A phenylalanine on one of the target's helices sits at the centre of this binding site, surrounded by side chains from the binder, an 88-residue helical miniprotein. The target is a PBP domain-containing protein from a Gammaproteobacteria bacterium.

Target sequence: MKTAFNVEMLCKARSFGLLSVILMGLFWQSNVMADVSVIVHSSVAIGSIDAGTLKSIYLGKLRSWPDGAALTVIDQKAGSKIRKKFINEIIGKKEKKFDAYWSRKAFSGKGTPPKNLGNDADVKAWVSRHKGSIGYIDSSMADSSVKVLLIIK

Starting binder: DNSLDEIVSKLSEEIKKDIRKLKENDSLSDEQKEEIVLKYISILLKLKEYVEDSGKNNKEALRYIEEAMEEIKKVFKEYKFMKEMLGD

This is the structural model for those sequences.
Amino acid sequence: MKTAFNVEMLCKARSFGLLSVILMGLFWQSNVMADVSVIVHSSVAIGSIDAGTLKSIYLGKLRSWPDGAALTVIDQKAGSKIRKKFINEIIGKKEKKFDAYWSRKAFSGKGTPPKNLGNDADVKAWVSRHKGSIGYIDSSMADSSVKVLLIIK
Amino acid sequence: DNSLDEIVSKLSEEIKKDIRKLKENDSLSDEQKEEIVLKYISILLKLKEYVEDSGKNNKEALRYIEEAMEEIKKVFKEYKFMKEMLGD
């Protein structure tokens, strides 16, 4: 009992504790990804938006707020990590396919593409000043100047 | 500003030239040509947005962009992808 118990207890304690700490550290590091916040002007009445509605907005299928006010849809710089993530997660397309969609739609006169602004700071500044606008930024850039409707993990 | 008109004119002319060369490239399929056409349309749309956001009276720059768009329509008029895009 004493020798077998002590050895088994030491092996379990060492293996479990050390392995658990290593696995948690590796898991923690490997899961660090930038979250994306979908933002609107602070005066907007709705508190959240679902991904399906957001997809319809960015595909130009939904062009007004529930109160009838026109939506101004704000996009990020082409080729950026944030734009690729947003398009993949919300639209379910690669960036090239999304751009081709809008090229066809706009060229045929059937819609206006989302307004392309340069970066998180420009998008946040625009949305904070323009009540009818919706955009997306890195969640680390979100503050009280805008209202967050959705966080994309 | 006349420098914006000049820059847009040069870019639009280069796009029109490339579009004509693209049509004559017999080594590309119609699908490959469509993909390249859609990239040029995307560039022209972004250029148009830049011009409109400049806050200046840019009638000439917008005209150059429209002419490039019309050239794309004209050059690929007989192509199925162009007919589908414009006529449904």

Every structure and change in binding described here is computed, not measured.

That phenylalanine is F107, and the binder meets it with I41 from helix 2, M69, I72 and K73 from helix 3, and M82, M85 and L86 from helix 4. Helix 2 also runs past the target's R104, S103 and A106 to a loop spanning P113 to N116. Each trial alters the working design, the best binder so far, and every change is to a binder residue.

Problem: Does S42→Y affect how the binder binds the target?

Solution: It seems to: predicted binding improves. Serine 42, in helix 2, hydrogen bonds through its backbone to the target's S103. Tyrosine keeps that bond and lays its ring against D99, probably filling space that serine leaves empty. Nearby, the binder's K46 gains packing and a hydrogen bond with the target's N116, while E49 loses its bond to that residue's backbone. Y42 joins the working design.

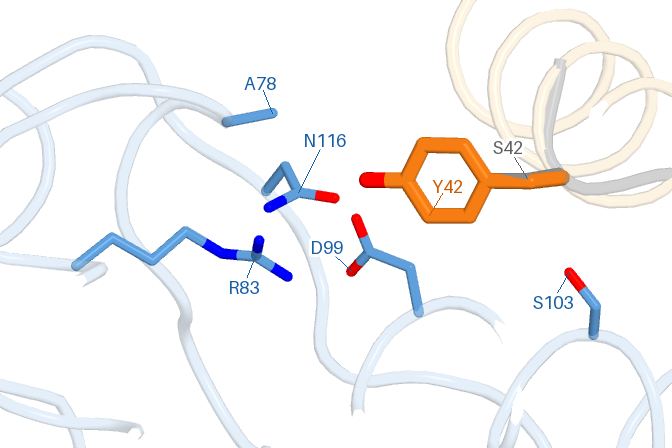
S42→Y near the target's R83, D99 and S103, with the old binder overlaid on the new pose, the old side chain gray, the new one orange and target residues blue. Here and below, any dashes link polar atoms that lie close in one sampled model; the discussion ignores those that don't recur across predictions.

Problem: Is binding worse or better with M82→F?

Solution: Worse, by prediction. Both residues pack against the target's F107 from helix 4, and the variant even adds a hydrogen bond from the binder's D88 backbone to the target's K110. The contacts don't explain the loss, though a rigid ring may fit less easily than flexible methionine. M82 stays.

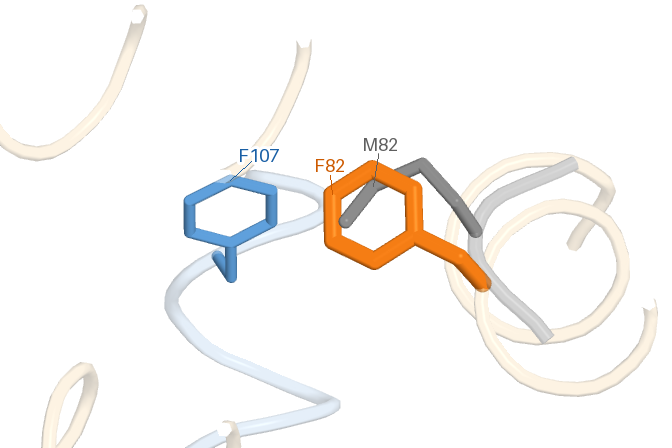
M82→F beside the target's F107.

Problem: Is the L45→A variant worse at binding than the working design?

Solution: Yes, it is predicted to be far worse. Leucine in helix 2 rests on the target's A106, which alanine hardly reaches, and the binder's K46 stops packing against N116. With so small a partner as A106, the binder probably has to supply the bulk. L45 stays.

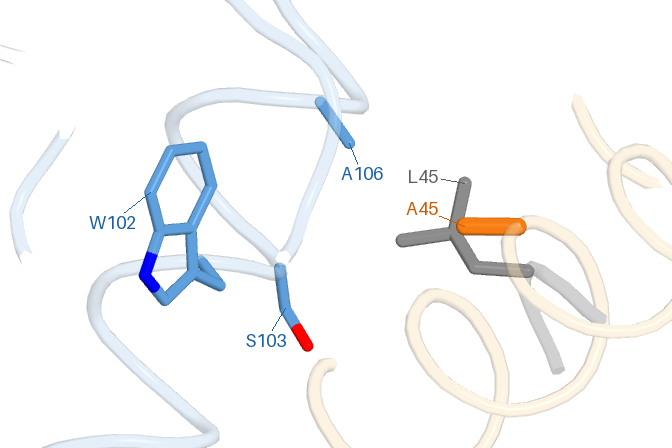
L45→A with the target's W102, S103 and A106.

Problem: Does E35→R make a stronger binder, a weaker binder, or no difference?

Solution: A much weaker binder, as modelled. This helix 2 glutamate forms a salt bridge with the target's K96, whereas arginine finds no stable partner and may be repelled. Farther along the helix, Y42 loses its bond to S103, and K46 and E49 lose packing on the target loop, although E49 regains its bond to N116. E35 is kept.

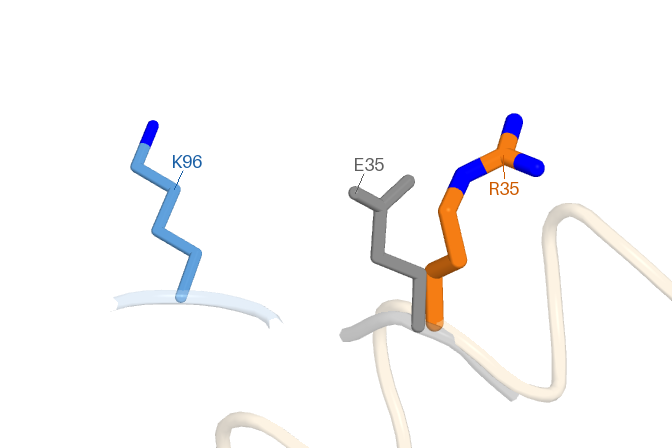
E35→R near the target's K96.

Problem: Suppose Y42→L were introduced. What would happen to binding?

Solution: The prediction is little change at all. Leucine still packs on the target's D99, though the backbone bond to S103 goes, as do the binder's K46 contacts with N116. This suggests that uncharged bulk matters more here than the aromatic ring itself. With nothing gained, Y42 stays.

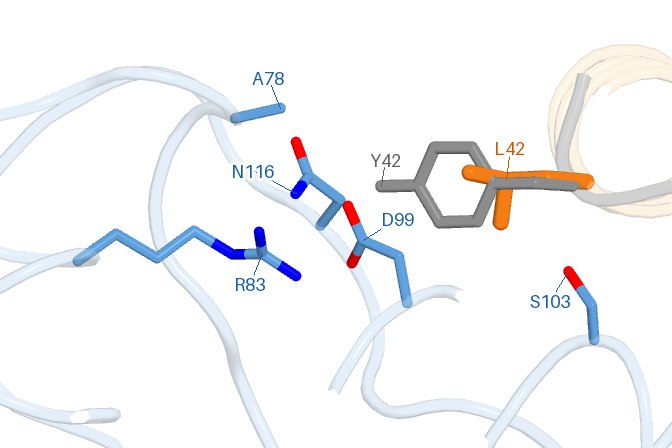
Y42→L with the target's R83, D99 and S103.

Problem: Does I72→W have any effect on binding?

Solution: It seems to: predicted binding weakens sharply. Isoleucine in helix 3 is part of the cluster around the target's F107. With tryptophan, the complex has no reliable modelled arrangement, so new contacts can't be read. The large ring plausibly overfills the space. I72 is retained.

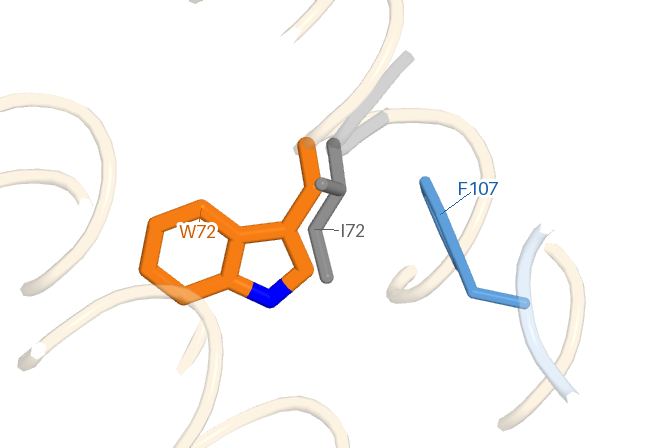
I72→W beside the target's F107.

Problem: Is binding worse or better with K46→M and D88→Q together?

Solution: Better, in the model. K46 in helix 2 hydrogen bonds to the target's N116 and the backbone of P114, while methionine only grazes P113 and N116. The binder's E49 recovers its bond to the N116 backbone. Residue 88, at the chain's end, has no lasting target contact either way. Removing a positive charge near the target's K115 may help, but neither change is tested alone, so neither can take the credit. Both enter the working design.

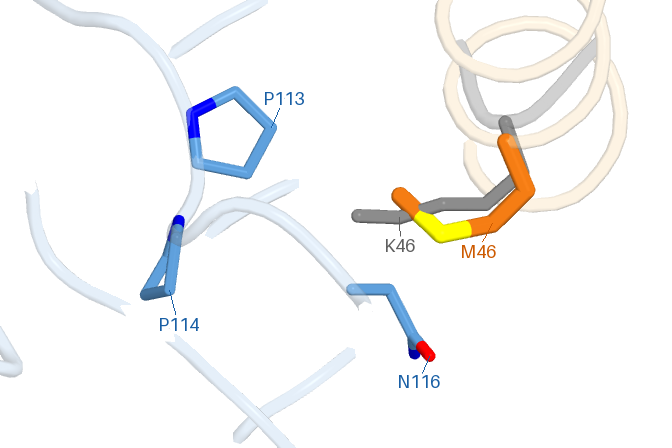
K46→M with the target's P113, P114 and N116.

Problem: Is the Y42→S variant worse at binding than the working design?

Solution: Yes, it is computed to be worse. Returning to serine gives up the packing on the target's D99 and leaves only a faint touch on S103. Bulk at this position still appears useful with M46 and Q88 present, and Y42 remains.

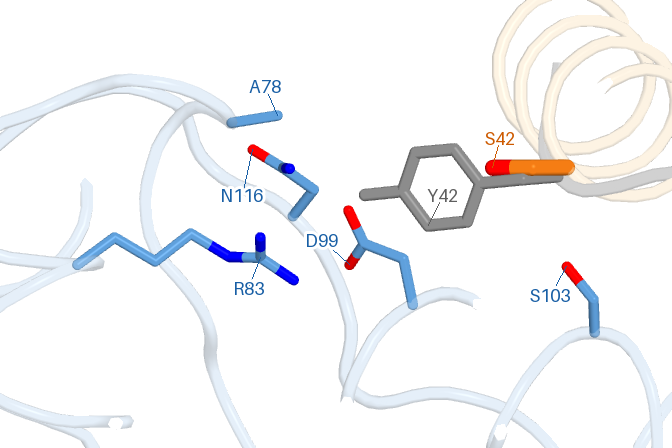
Y42→S with the target's R83, D99 and S103.

Problem: Do I41→L and E49→T together make a stronger binder, a weaker binder, or no difference?

Solution: A far weaker binder is predicted. In helix 2, leucine keeps I41's contact with the target's F107 but not with S103. Threonine, shorter than glutamate, loses hold of K115 and N116. The binder's I72 also comes off F107, and new contacts from Y42 to D99 and from M46 to P113 don't compensate. Either change could be responsible, and both are dropped.

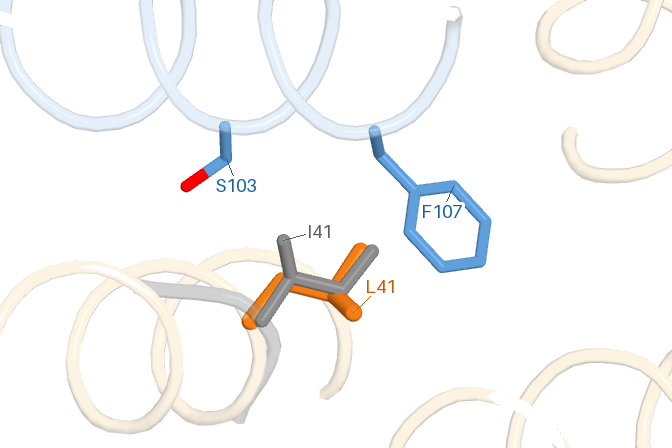
I41→L with the target's S103 and F107.

Problem: Suppose L45→I were introduced. What would happen to binding?

Solution: It would be expected to weaken. Isoleucine still packs on the target's A106, but the binder's E49 slips off K115. The two side chains are the same size, so shape is the likely issue: isoleucine branches closer to the backbone and is less at home in a helix. L45 stays.

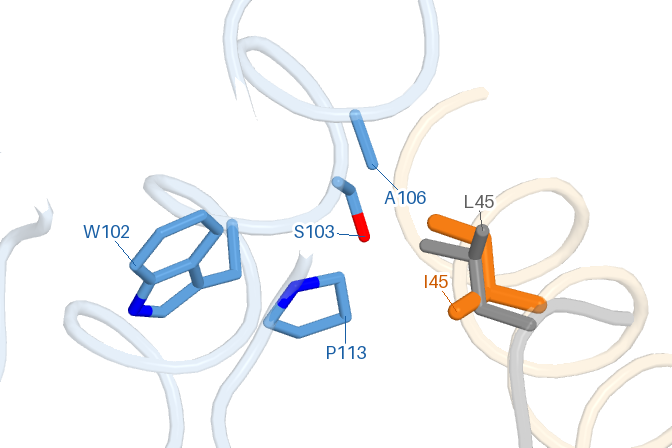
L45→I with the target's W102, S103, A106 and P113.

Problem: Do K39→R and L86→E together affect binding?

Solution: They don't appear to: the prediction is about the same. K39 in helix 2 only brushes the target's K96, and arginine brings a positive charge close to that lysine. In helix 4, glutamate abandons L86's packing on F107. Both look unfavorable, so the contacts don't explain the tie, though L86 may be a dispensable member of its cluster. Neither change is kept.

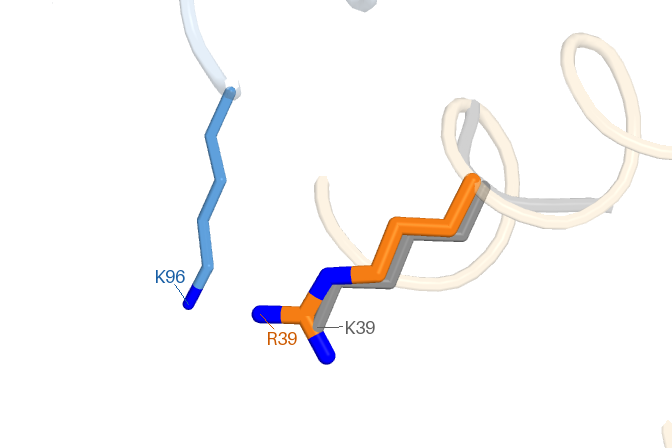
K39→R near the target's K96.

Problem: Is binding worse or better with E34→D?

Solution: The model says worse. Both acids form a salt bridge from helix 2 to the target's R104, so the contacts alone don't account for it. Aspartate's shorter reach may strain the pairing, and it is also a poorer helix former. E34 stays.

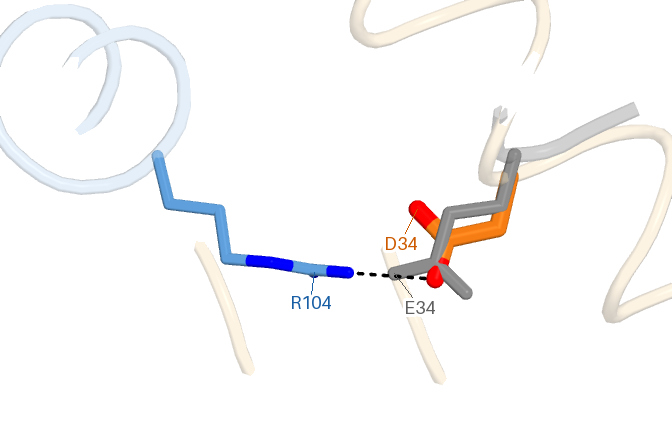
E34→D with the target's R104.

Problem: Is the variant with E34→Q and M85→Q worse at binding than the working design?

Solution: Yes, far worse by prediction. E34 pairs with the target's R104, while M85 in helix 4 packs on R104 and F107 and bonds through its backbone to S108. The variant can't be placed on the target with confidence. Losing both a charge and a hydrophobic side chain around R104 is a plausible cause, but their shares can't be separated. Both changes are discarded.

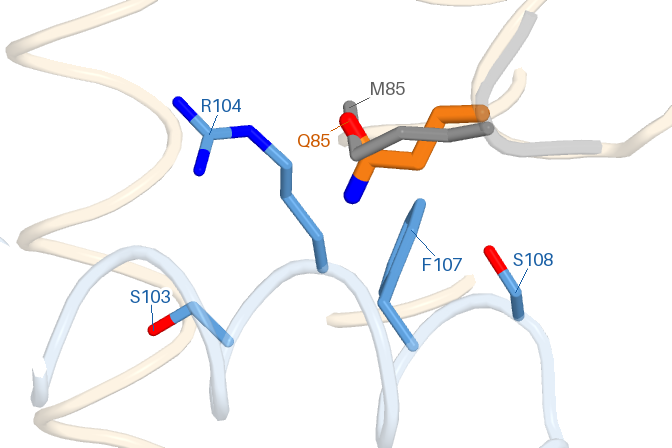
M85→Q with the target's S103, R104, F107 and S108.

Problem: Do L45→K and M69→L together make a stronger binder, a weaker binder, or no difference?

Solution: A much weaker binder, as computed. L45 covers the target's A106 and M69 in helix 3 packs on F107, but the variant yields no trustworthy structure of the complex. A charge against A106 is a natural suspect, given how poorly other replacements for L45 fare, yet M69→L may contribute too. Neither is carried forward.

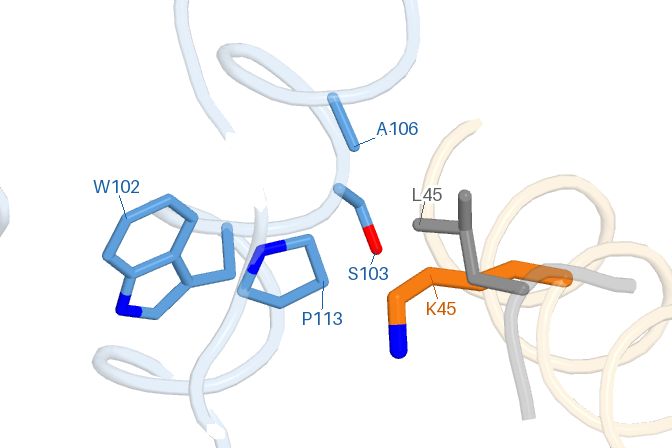
L45→K with the target's W102, S103, A106 and P113.

Problem: Suppose E49→Q were introduced. What would happen to binding?

Solution: It would be expected to improve. Glutamate packs against the target's K115 and N116 and bonds to the N116 backbone. Glutamine hydrogen bonds to the backbone at P113, P114 and N116. Its amide can donate hydrogen bonds as well as accept them, which probably suits the loop's exposed carbonyls. The binder's Y42 also gains a bond to D99, and M46 settles onto P113. Q49 joins the working design.

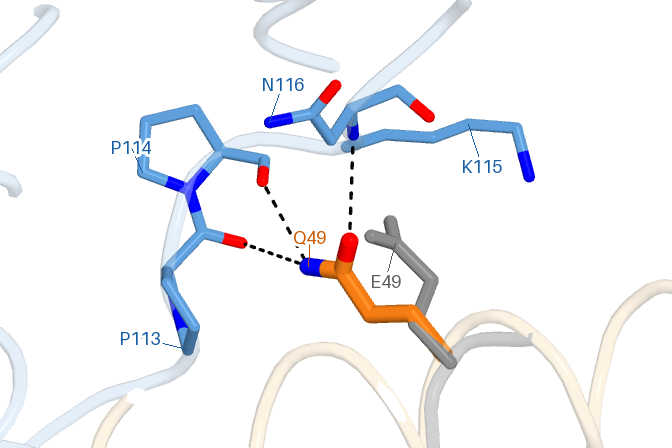
E49→Q with the target's P113, P114, K115 and N116.

Problem: Does E78→D affect how the binder binds the target?

Solution: It doesn't appear to: predicted binding is about the same. Position 78 lies in a binder loop, and neither acid makes a persistent contact with the target. The working design keeps E78.

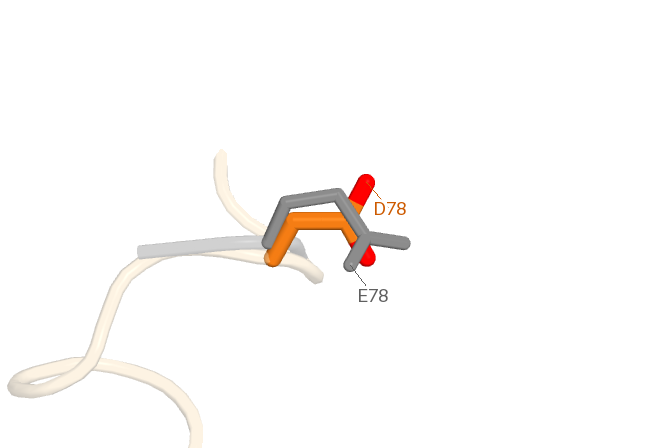
E78→D, with no target residue close enough to be drawn.

Problem: Is binding worse or better with Y42→K?

Solution: Worse, according to the model. Tyrosine by now hydrogen bonds to the target's R83 and D99, packs on D99 and has its backbone bond to S103. Lysine packs on D99 and forms a salt bridge with it, but loses the links to R83 and S103. The binder's M46 leaves P113 and N116, and Q49 loses its P113 bond while gaining packing on K115. A positive charge may sit badly so near R83, which would fit neutral leucine being tolerated. Y42 stays.

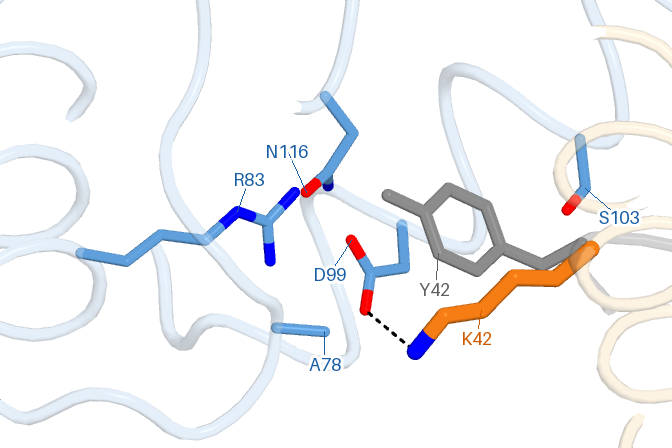
Y42→K with the target's R83, D99 and S103.

The best design overall carries S42→Y, K46→M, E49→Q and D88→Q. It is predicted to bind far better than the starting binder, with a confidently modelled interface.

Final binder: DNSLDEIVSKLSEEIKKDIRKLKENDSLSDEQKEEIVLKYIYILLMLKQYVEDSGKNNKEALRYIEEAMEEIKKVFKEYKFMKEMLGQ

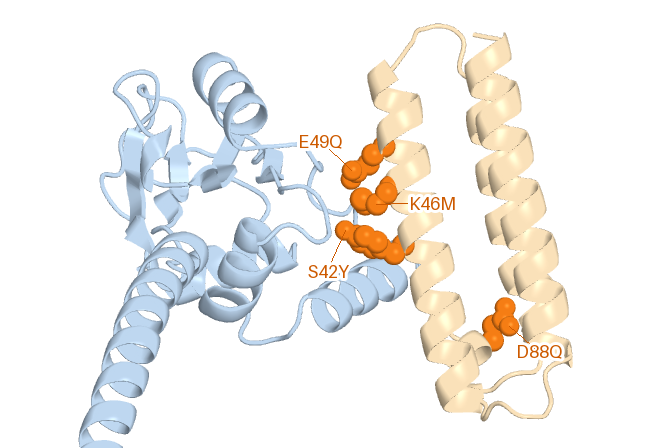
The whole final complex, with the target pale blue, the binder pale orange and the side chains that differ from the start as orange spheres.

For this target, the predictions favor a close-fitting, largely aliphatic cradle around F107, built from the binder's I41, M69, I72, M82 and M85, with K73 and L86 also touching it. Larger aromatic rings at 72 or 82 are best avoided. Against the target's A106, position 45 does best with leucine, and neither a smaller side chain nor a differently branched one matches it.

Toward the target's basic residues, the predictions favor glutamate at 34 for R104 and glutamate rather than arginine at 35 near K96, while the binder's D53 pairs with K115. Position 42 wants uncharged bulk against D99, such as tyrosine or leucine, rather than serine or lysine. At the target's P113 to N116 loop, the favored choice is glutamine at 49 to bond with the backbone, alongside methionine at 46, whose benefit is seen only together with Q88.